The target is a lipocalin-like domain-containing protein from Acetobacteraceae, and the sequence used may represent one domain of it. The site lies mainly on beta strands, with acidic residues among hydrophobic ones and loops at the edges. The binder is a 125-residue nanobody (VHH), numbered sequentially rather than by an antibody scheme. All structures and effects on binding are computed, and none has been tested experimentally.

Target sequence: MKEKMIGIWRLVQVTARDPEGRIIPSEFGPTPIGTVQFDAERMMAALGDSRPPAAGETRFWVAYTGVWDFDGTVLSTRVDAAHPANRIGTDQVRQVRFEGARVVLQPPLRMVKGVVNHLELAWEKVG

Starting nanobody: QVQLQESGGGLVQAGGSLRLSCAASGHTFIVRKTGWFRQAPGKEREFVGAIKFKDGETSYADSVKDRFTISRDNAKNTVYLEMNNLKPEDTAVYYCAAGAIGSRRVSDEDWYSYWGQGTQVTVSS

In silico complex, binder last:
């Protein structure tokens, strides 16, 4: 099972939906960018909004590294380095489904600005 | 994000049997293994046994092997610890714990991020 994840993947789409299934803006913006790499023991990810920020602002981005596991349906990482740093020492857990050449990762539901977000991140293998 | 609730503890005569339950709620897909640990008064908490959700593989501490059995009911999000031929040395508070990293050593408490409150098991002579 882990063999399916080993390699380098490029972020191709982020979809955020409200509880009624309506597409809403995501924190990653309309043109998300990111890379995740898995080797046999560790993974690393960096992803964010590809748009240049306005003067005096910073672009939304997240990154983390850690040891990982995948059992065919759930991907988990024990994080040992991250931005933002509050992820360090936590387990980042995603539901996983495969759609053709894409893998879709779905984190637990989150509240963003008072709205529950159903987030899906689609990745394509590049190496 | 995951809550665990133990039940089924109590007082039992030596040689008797008891079944503990560990019910999970919340984001239960996160749980990839459930372990049972116990702590007797004045002792460090110790591993009892665990079940991995990927393949159902169970593991047990030597002191309880062949007397305790762990099983899982996926539909109820519940893991059971069946304890047979109980001895006074089995007296302890029993905790269930859930881990998100199933492949890591099941006896290592560091790989369990969610814990129940514990349930008392007392075995009288």
């Amino acid at each position: 099972m882990k063999e399916k994840m080993i390699g380098i993947w490029r972020l191709v789409q982020v979809t955020a939906r409200d509880p009624e299934g309506r597409i809403i803006p995501s924190e990653f913006g309309p043109t998300p960018i990111g890379t995740v790499q898995f080797d046999a023991e560790r993974m690393m990810a960096a992803l964010g909004d590809s748009r240049p920020p306005a003067a005096g602002e910073t672009r939304f981005w997240v990154a983390y590294t850690g040891v990982w596991d995948f059992d065919g349906t759930v991907l988990s990482t024990r994080v040992d380095a991250a931005h933002p740093a509050n992820r360090i020492g936590t387990d980042q857990v995603r539901q996983v489904r495969f759609e053709g050449a894409r893998v879709v990762l779905q984190p637990p539901l989150r509240m963003v600005k008072g709205v529950v977000n159903h987030l899906e991140l689609a990745w394509e293998k590049v190496g | 994000q995951v809550q665990l609730q133990e039940s089924g503890g109590g007082l039992v005569q030596a040689g008797g049997s008891l079944r503990l339950s560990c019910a999970a709620s919340g984001h239960t897909f996160i749980v990839r293994k459930t372990g049972w640990f116990r702590q007797a008064p004045g002792k460090e908490r110790e591993f009892v046994g665990a079940i991995k959700f990927k393949d159902g593989e169970t593991s047990y501490a030597d002191s309880v092997k062949d007397r305790f059995t762990i099983s899982r009911d996926n539909a109820k999000n519940t893991v059971y610890l069946e304890m047979n031929n109980l001895k006074p040395e089995d007296t302890a508070v029993y905790y269930c714990a859930a881990g998100a990293i199933g492949s890591r050593r099941v006896s290592d408490e560091d790989w369990y991020s969610y814990w129940g409150q514990g349930t008392q098991v007392t075995v009288s002579s």

The nanobody's CDR1 meets target D71, V74, V93, Q95 and P108, while CDR2 touches D71. CDR3 lies along target V67, D69, S76 to R78 and D91, and reaches E41. Each design is compared with its parent, the best design so far.

## Design 1: positions 32 and 103

The edits are R to A at position 32 and S to R at position 103. In CDR1, R32 forms a salt bridge with target D71 and rests against V74; in CDR3, S103 hydrogen-bonds to target D69 through both backbone and side chain. This variant is predicted to be a weaker binder than the parent and is dropped. It has no reliable modeled position on the target. Both edits remove a polar interaction, so neither can be blamed alone.

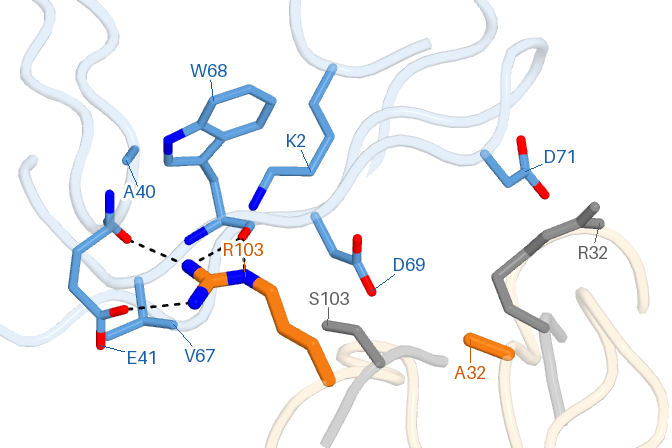
R to A at position 32 and S to R at position 103 near target D69 and D71, with old side chains gray, new ones orange and target residues blue. Only one of the repeated predictions is pictured each time, with dashes for its possible hydrogen bonds; a bond that most other predictions lack is treated as absent in the text.

## Design 2: positions 32 and 100

R to N at position 32 replaces the partner of target D71. A to D at position 100 alters a CDR3 residue that touches target D91 and hydrogen-bonds to S76 through its backbone. Together, the edits lower the predicted affinity and are discarded. The binding geometry is uncertain, but a lost salt bridge and a new negative charge beside target D91 could both contribute.

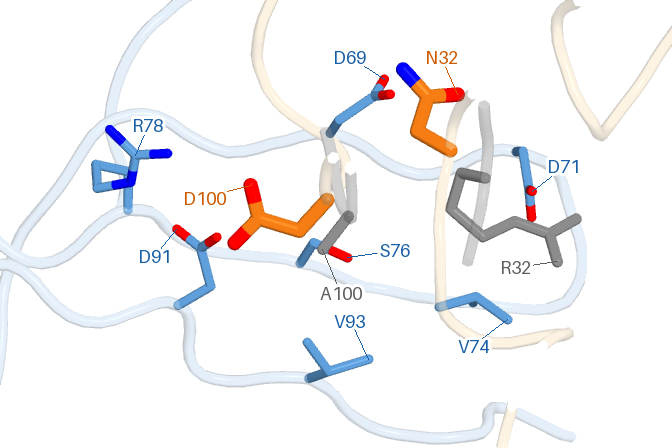
R to N at position 32 and A to D at position 100, laid onto the parent's pose near target D71, S76 and D91.

## Design 3: position 32

R to L at position 32 changes only the residue contacting target D71 and V74. Relative to the parent, this design is expected to bind worse, so R32 stays. No dependable pose emerges. Leucine could suit the valine, but it offers the aspartate neither charge nor hydrogen bonds.

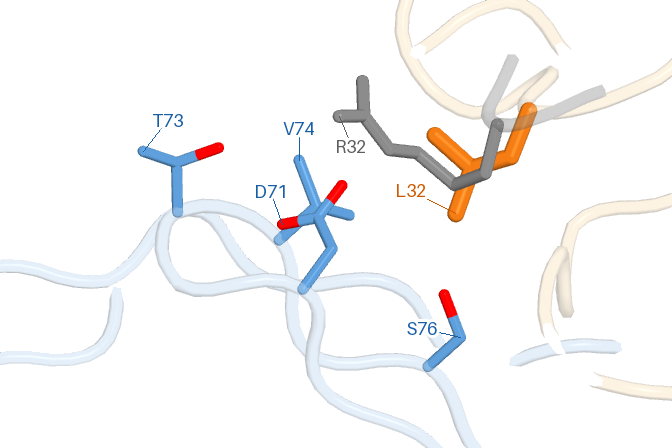
R to L at position 32, with target D71, T73, V74 and S76.

## Design 4: position 113

S to L at position 113 replaces a CDR3 serine that hydrogen-bonds to target D91. Predicted binding improves greatly, and this design becomes the parent. L113 lies against target R78, T90 and D91. Elsewhere, binder I101 gains contact with D91, and binder S103 loses its side-chain bond to D69. Polar residues also have nonpolar carbon surfaces, and covering these probably outweighs an exposed hydrogen bond that water can replace.

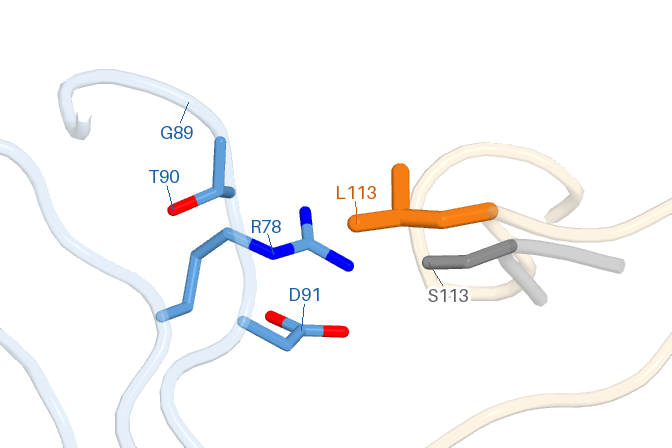
S to L at position 113, with target R78, G89, T90 and D91.

## Design 5: position 32

R to K at position 32 keeps the positive charge facing target D71, beside V74. Its predicted binding is judged far worse, and the parent is retained. The model cannot place this variant with confidence. Charge alone seems insufficient, perhaps because arginine's flat guanidinium group offers more hydrogen bonds and a broader packing surface.

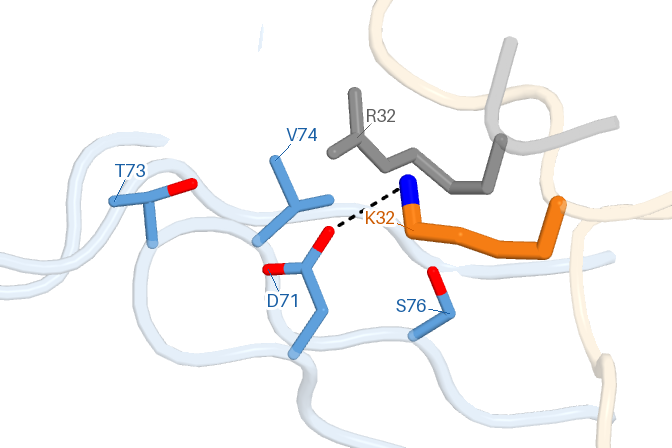
R to K at position 32, with target D71, T73, V74 and S76.

## Design 6: positions 30 and 32

The edits are I to K at position 30 and R to I at position 32. In the parent, I30 touches target V93 and P108, and R32 engages D71 and V74. This variant is a much weaker binder in the prediction and is set aside. Its placement is unresolved. Putting a charge on a hydrophobic patch and removing one from beside an aspartate are both plausible costs.

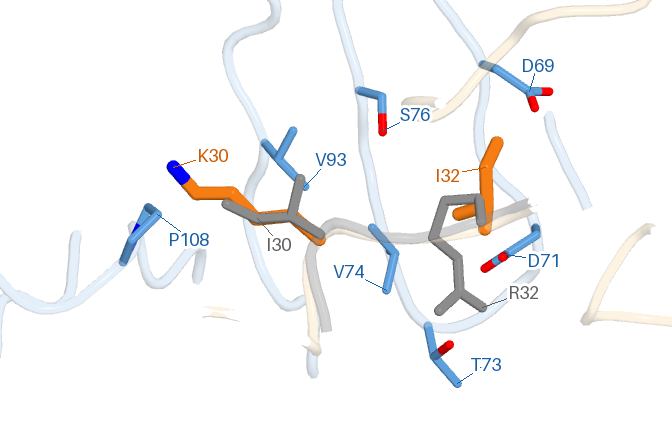
I to K at position 30 and R to I at position 32, laid onto the parent's pose near target D71, V74, V93 and P108.

## Design 7: position 29

F to L at position 29 replaces a CDR1 ring that covers target V93, R94, Q95 and P108. The edit severely compromises the computed affinity and is not kept. L29 retains target Q95 and reaches V74 but loses the other partners, and binder I101 leaves D91. Leucine is probably too small to span the patch from strand to loop.

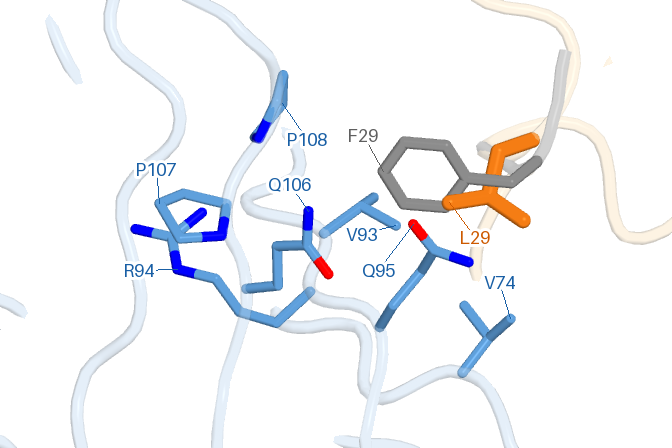
F to L at position 29, with target residues including V74, V93, R94, Q95 and P108.

## Design 8: position 113

L to N at position 113 puts an amide where leucine meets target R78, T90 and D91. Relative to the parent, the design is expected to bind far worse, so leucine remains. No trustworthy pose is obtained. The two side chains are similar in shape, which suggests that leucine's nonpolar character matters.

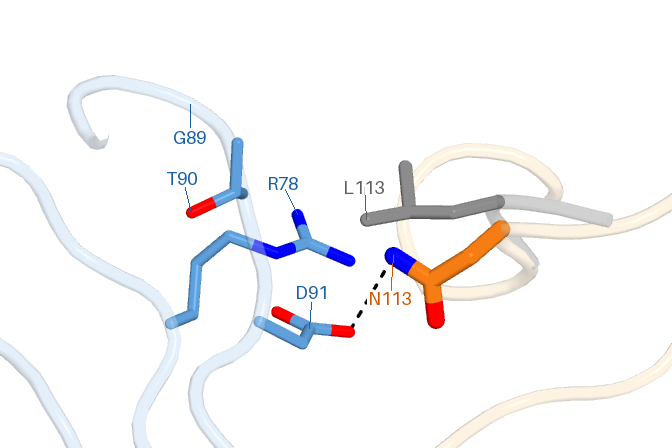
L to N at position 113, with target R78, G89, T90 and D91.

## Design 9: position 103

S to V at position 103 changes a residue that, in this parent, bonds to target D69 only through its backbone. Predicted binding deteriorates sharply, and the edit is dropped. The variant's position on the target is uncertain, and the parent's contacts do not explain the loss. Branched valine may distort the loop or sit poorly beside the carboxylate.

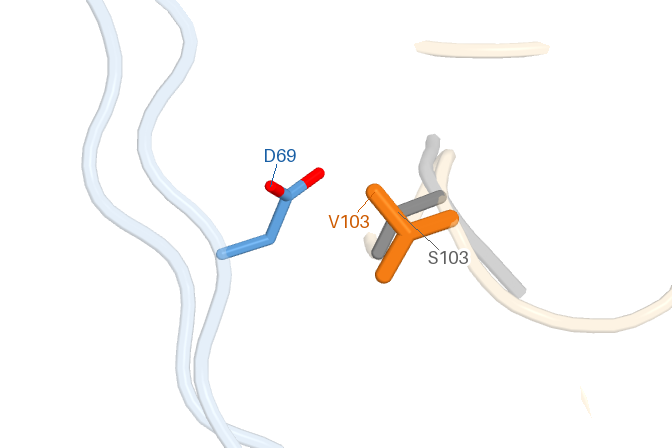
S to V at position 103, with target D69.

## Design 10: positions 104 and 110

The edits, both in CDR3, are R to K at position 104 and D to K at position 110. R104 forms a salt bridge with target E41, and the backbone of D110 hydrogen-bonds to target R78. The pair is judged to bind better in the model and is carried forward. K104 gives up the salt bridge and touches target V67, while K110 keeps the backbone bond. The contacts do not explain the gain. Added positive charge may suit the site's acidic residues, but neither edit is tested alone.

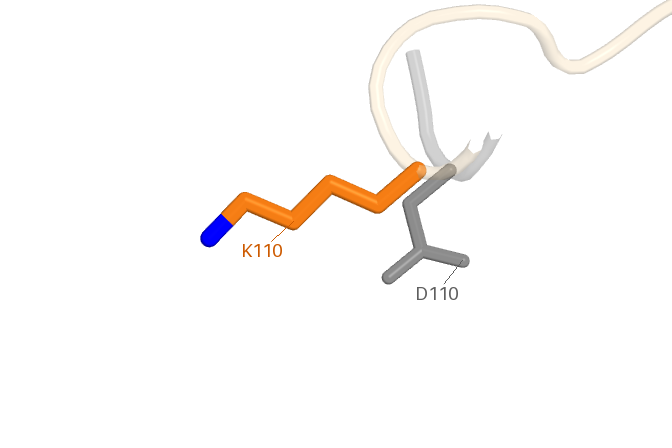
D to K at position 110, with no target residue close enough to be drawn.

## Design 11: position 113

L to I at position 113 substitutes an isomer for the residue touching target R78, T90 and D91. The variant is predicted to be a far weaker binder, and the parent stands. I113 contacts only target D91. Hydrophobicity is apparently not enough: branching nearer the backbone probably keeps isoleucine from covering the same surface.

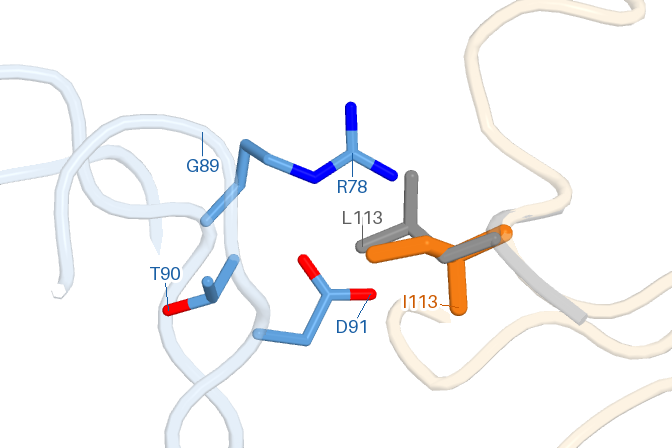
L to I at position 113, with target R78, G89, T90 and D91.

## Design 12: positions 101 and 102

The edits are I to V at position 101 and G to Q at position 102. In CDR3, I101 sits against target S76, T77 and D91, and the G102 backbone bonds to target D69. The edits greatly reduce the modeled affinity and are rejected. V101 only grazes target D69, S76, R78 and D91. Q102 keeps the backbone bond and adds a hydrogen bond to target D71. Binder K104 gains a salt bridge with E41, while binder H27 leaves P108. Looser packing or lost glycine flexibility may outweigh the new polar contacts.

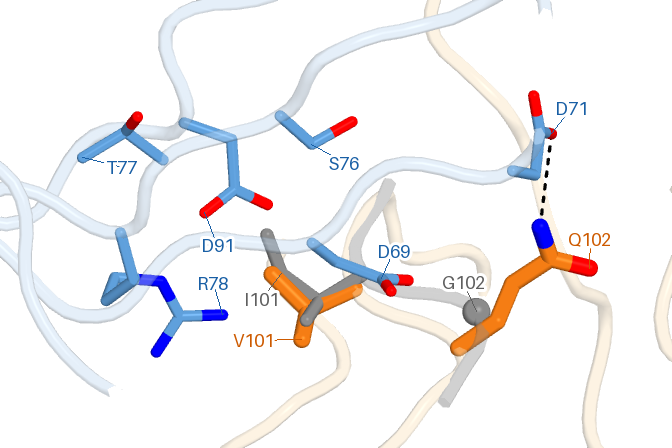
I to V at position 101 and G to Q at position 102, with target residues including D69, D71, S76 and D91.

## Design 13: position 101

I to L at position 101 reshapes the side chain touching target S76, T77 and D91. Relative to the parent, this design is expected to bind better, and it becomes the new parent. L101 leaves target T77, keeps S76 and D91, and adds V67, W68, D69 and R78. Branching farther from the backbone probably lets it spread across neighboring strands.

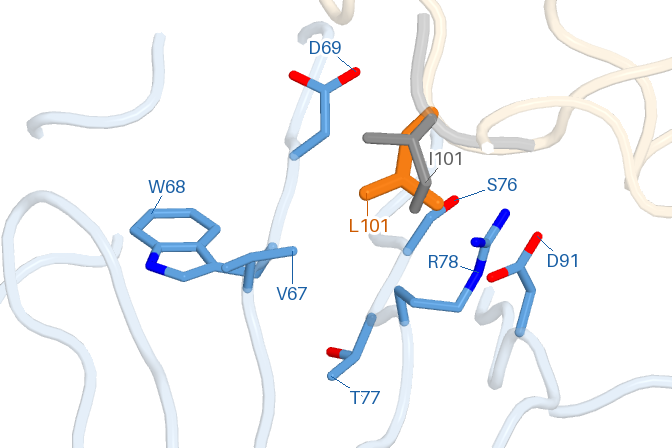
I to L at position 101, with target V67, W68, D69, S76, T77, R78 and D91.

## Design 14: positions 32 and 104

The edits are R to K at position 32 and K to R at position 104. R32 contacts target D71 and V74, and K104 now lies near the like charge of target K2. Predicted binding declines, and neither edit is kept. K32 preserves both contacts. R104 stays near target K2 but pairs with E41, touches V67 and hydrogen-bonds to the W68 backbone. Meanwhile, binder H27 and F29 leave target P108, and F29 also leaves V93. Loosened CDR1 packing may be the cost, which would fit lysine's result in design 5, though the edits are not separated here.

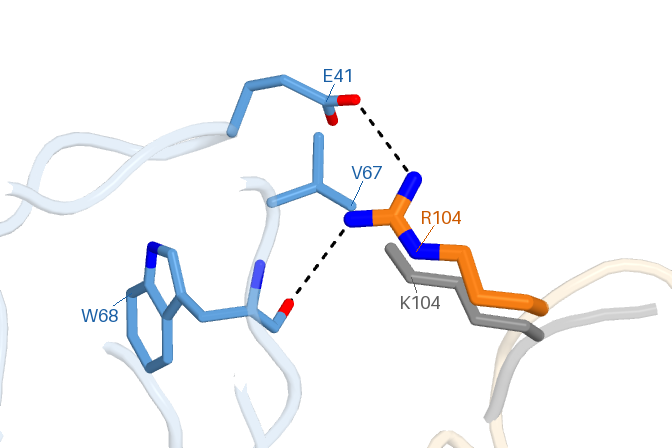
K to R at position 104, with target E41, V67 and W68.

## Design 15: positions 101 and 113

The edits are L to I at position 101 and L to F at position 113. L101 spans target V67 to D69, S76, R78 and D91, while L113 covers R78, T90 and D91. Predicted binding is judged far worse, and both leucines stay. No convincing pose is found. Reversing design 13 probably costs something, but design 10 has a defined pose with I101, suggesting that phenylalanine also fits poorly.

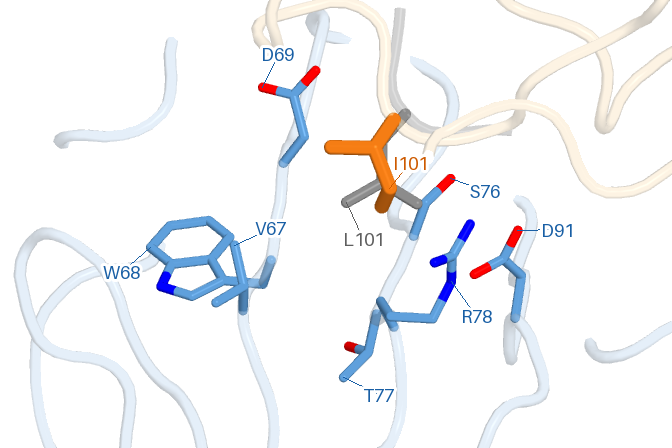
L to I at position 101, with target V67, W68, D69, S76, T77, R78 and D91.

## Final design

Design 13 is the best overall, with a confidently modeled interface and far better predicted binding than the start. It carries I to L at position 101, R to K at position 104, D to K at position 110 and S to L at position 113.

Final nanobody: QVQLQESGGGLVQAGGSLRLSCAASGHTFIVRKTGWFRQAPGKEREFVGAIKFKDGETSYADSVKDRFTISRDNAKNTVYLEMNNLKPEDTAVYYCAAGALGSKRVSDEKWYLYWGQGTQVTVSS

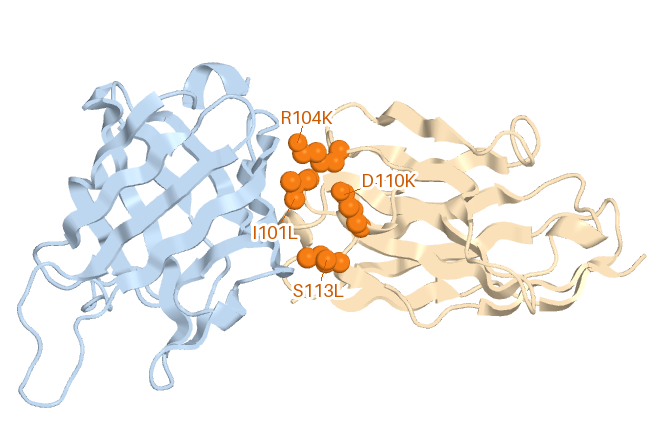
The final complex, with the target pale blue, the binder pale orange and side chains that differ from the start as orange spheres.

## What the target wants

The predictions favor leucine at binder positions 101 and 113, covering the target surface around R78 and D91. Shape matters, since isoleucine does worse at both. In CDR1, they favor aromatic F29 over the target's V93 to P108 patch, with hydrophobic I30 alongside, and R32 against target D71 and V74.

Backbone hydrogen bonds from binder A100, G102, S103 and K110 hold CDR3 to target S76, D69 and R78, while binder W111 covers V67 and R78. Small residues at 100, 102 and 103 appear safest, although only 103 is changed alone. Lysines at 104 and 110 are favored as a pair.

The predictions argue against replacing R32 even with lysine, shrinking F29, or placing a polar, beta-branched or probably aromatic side chain at 113. They also disfavor trading close packing for extra hydrogen bonds or salt bridges.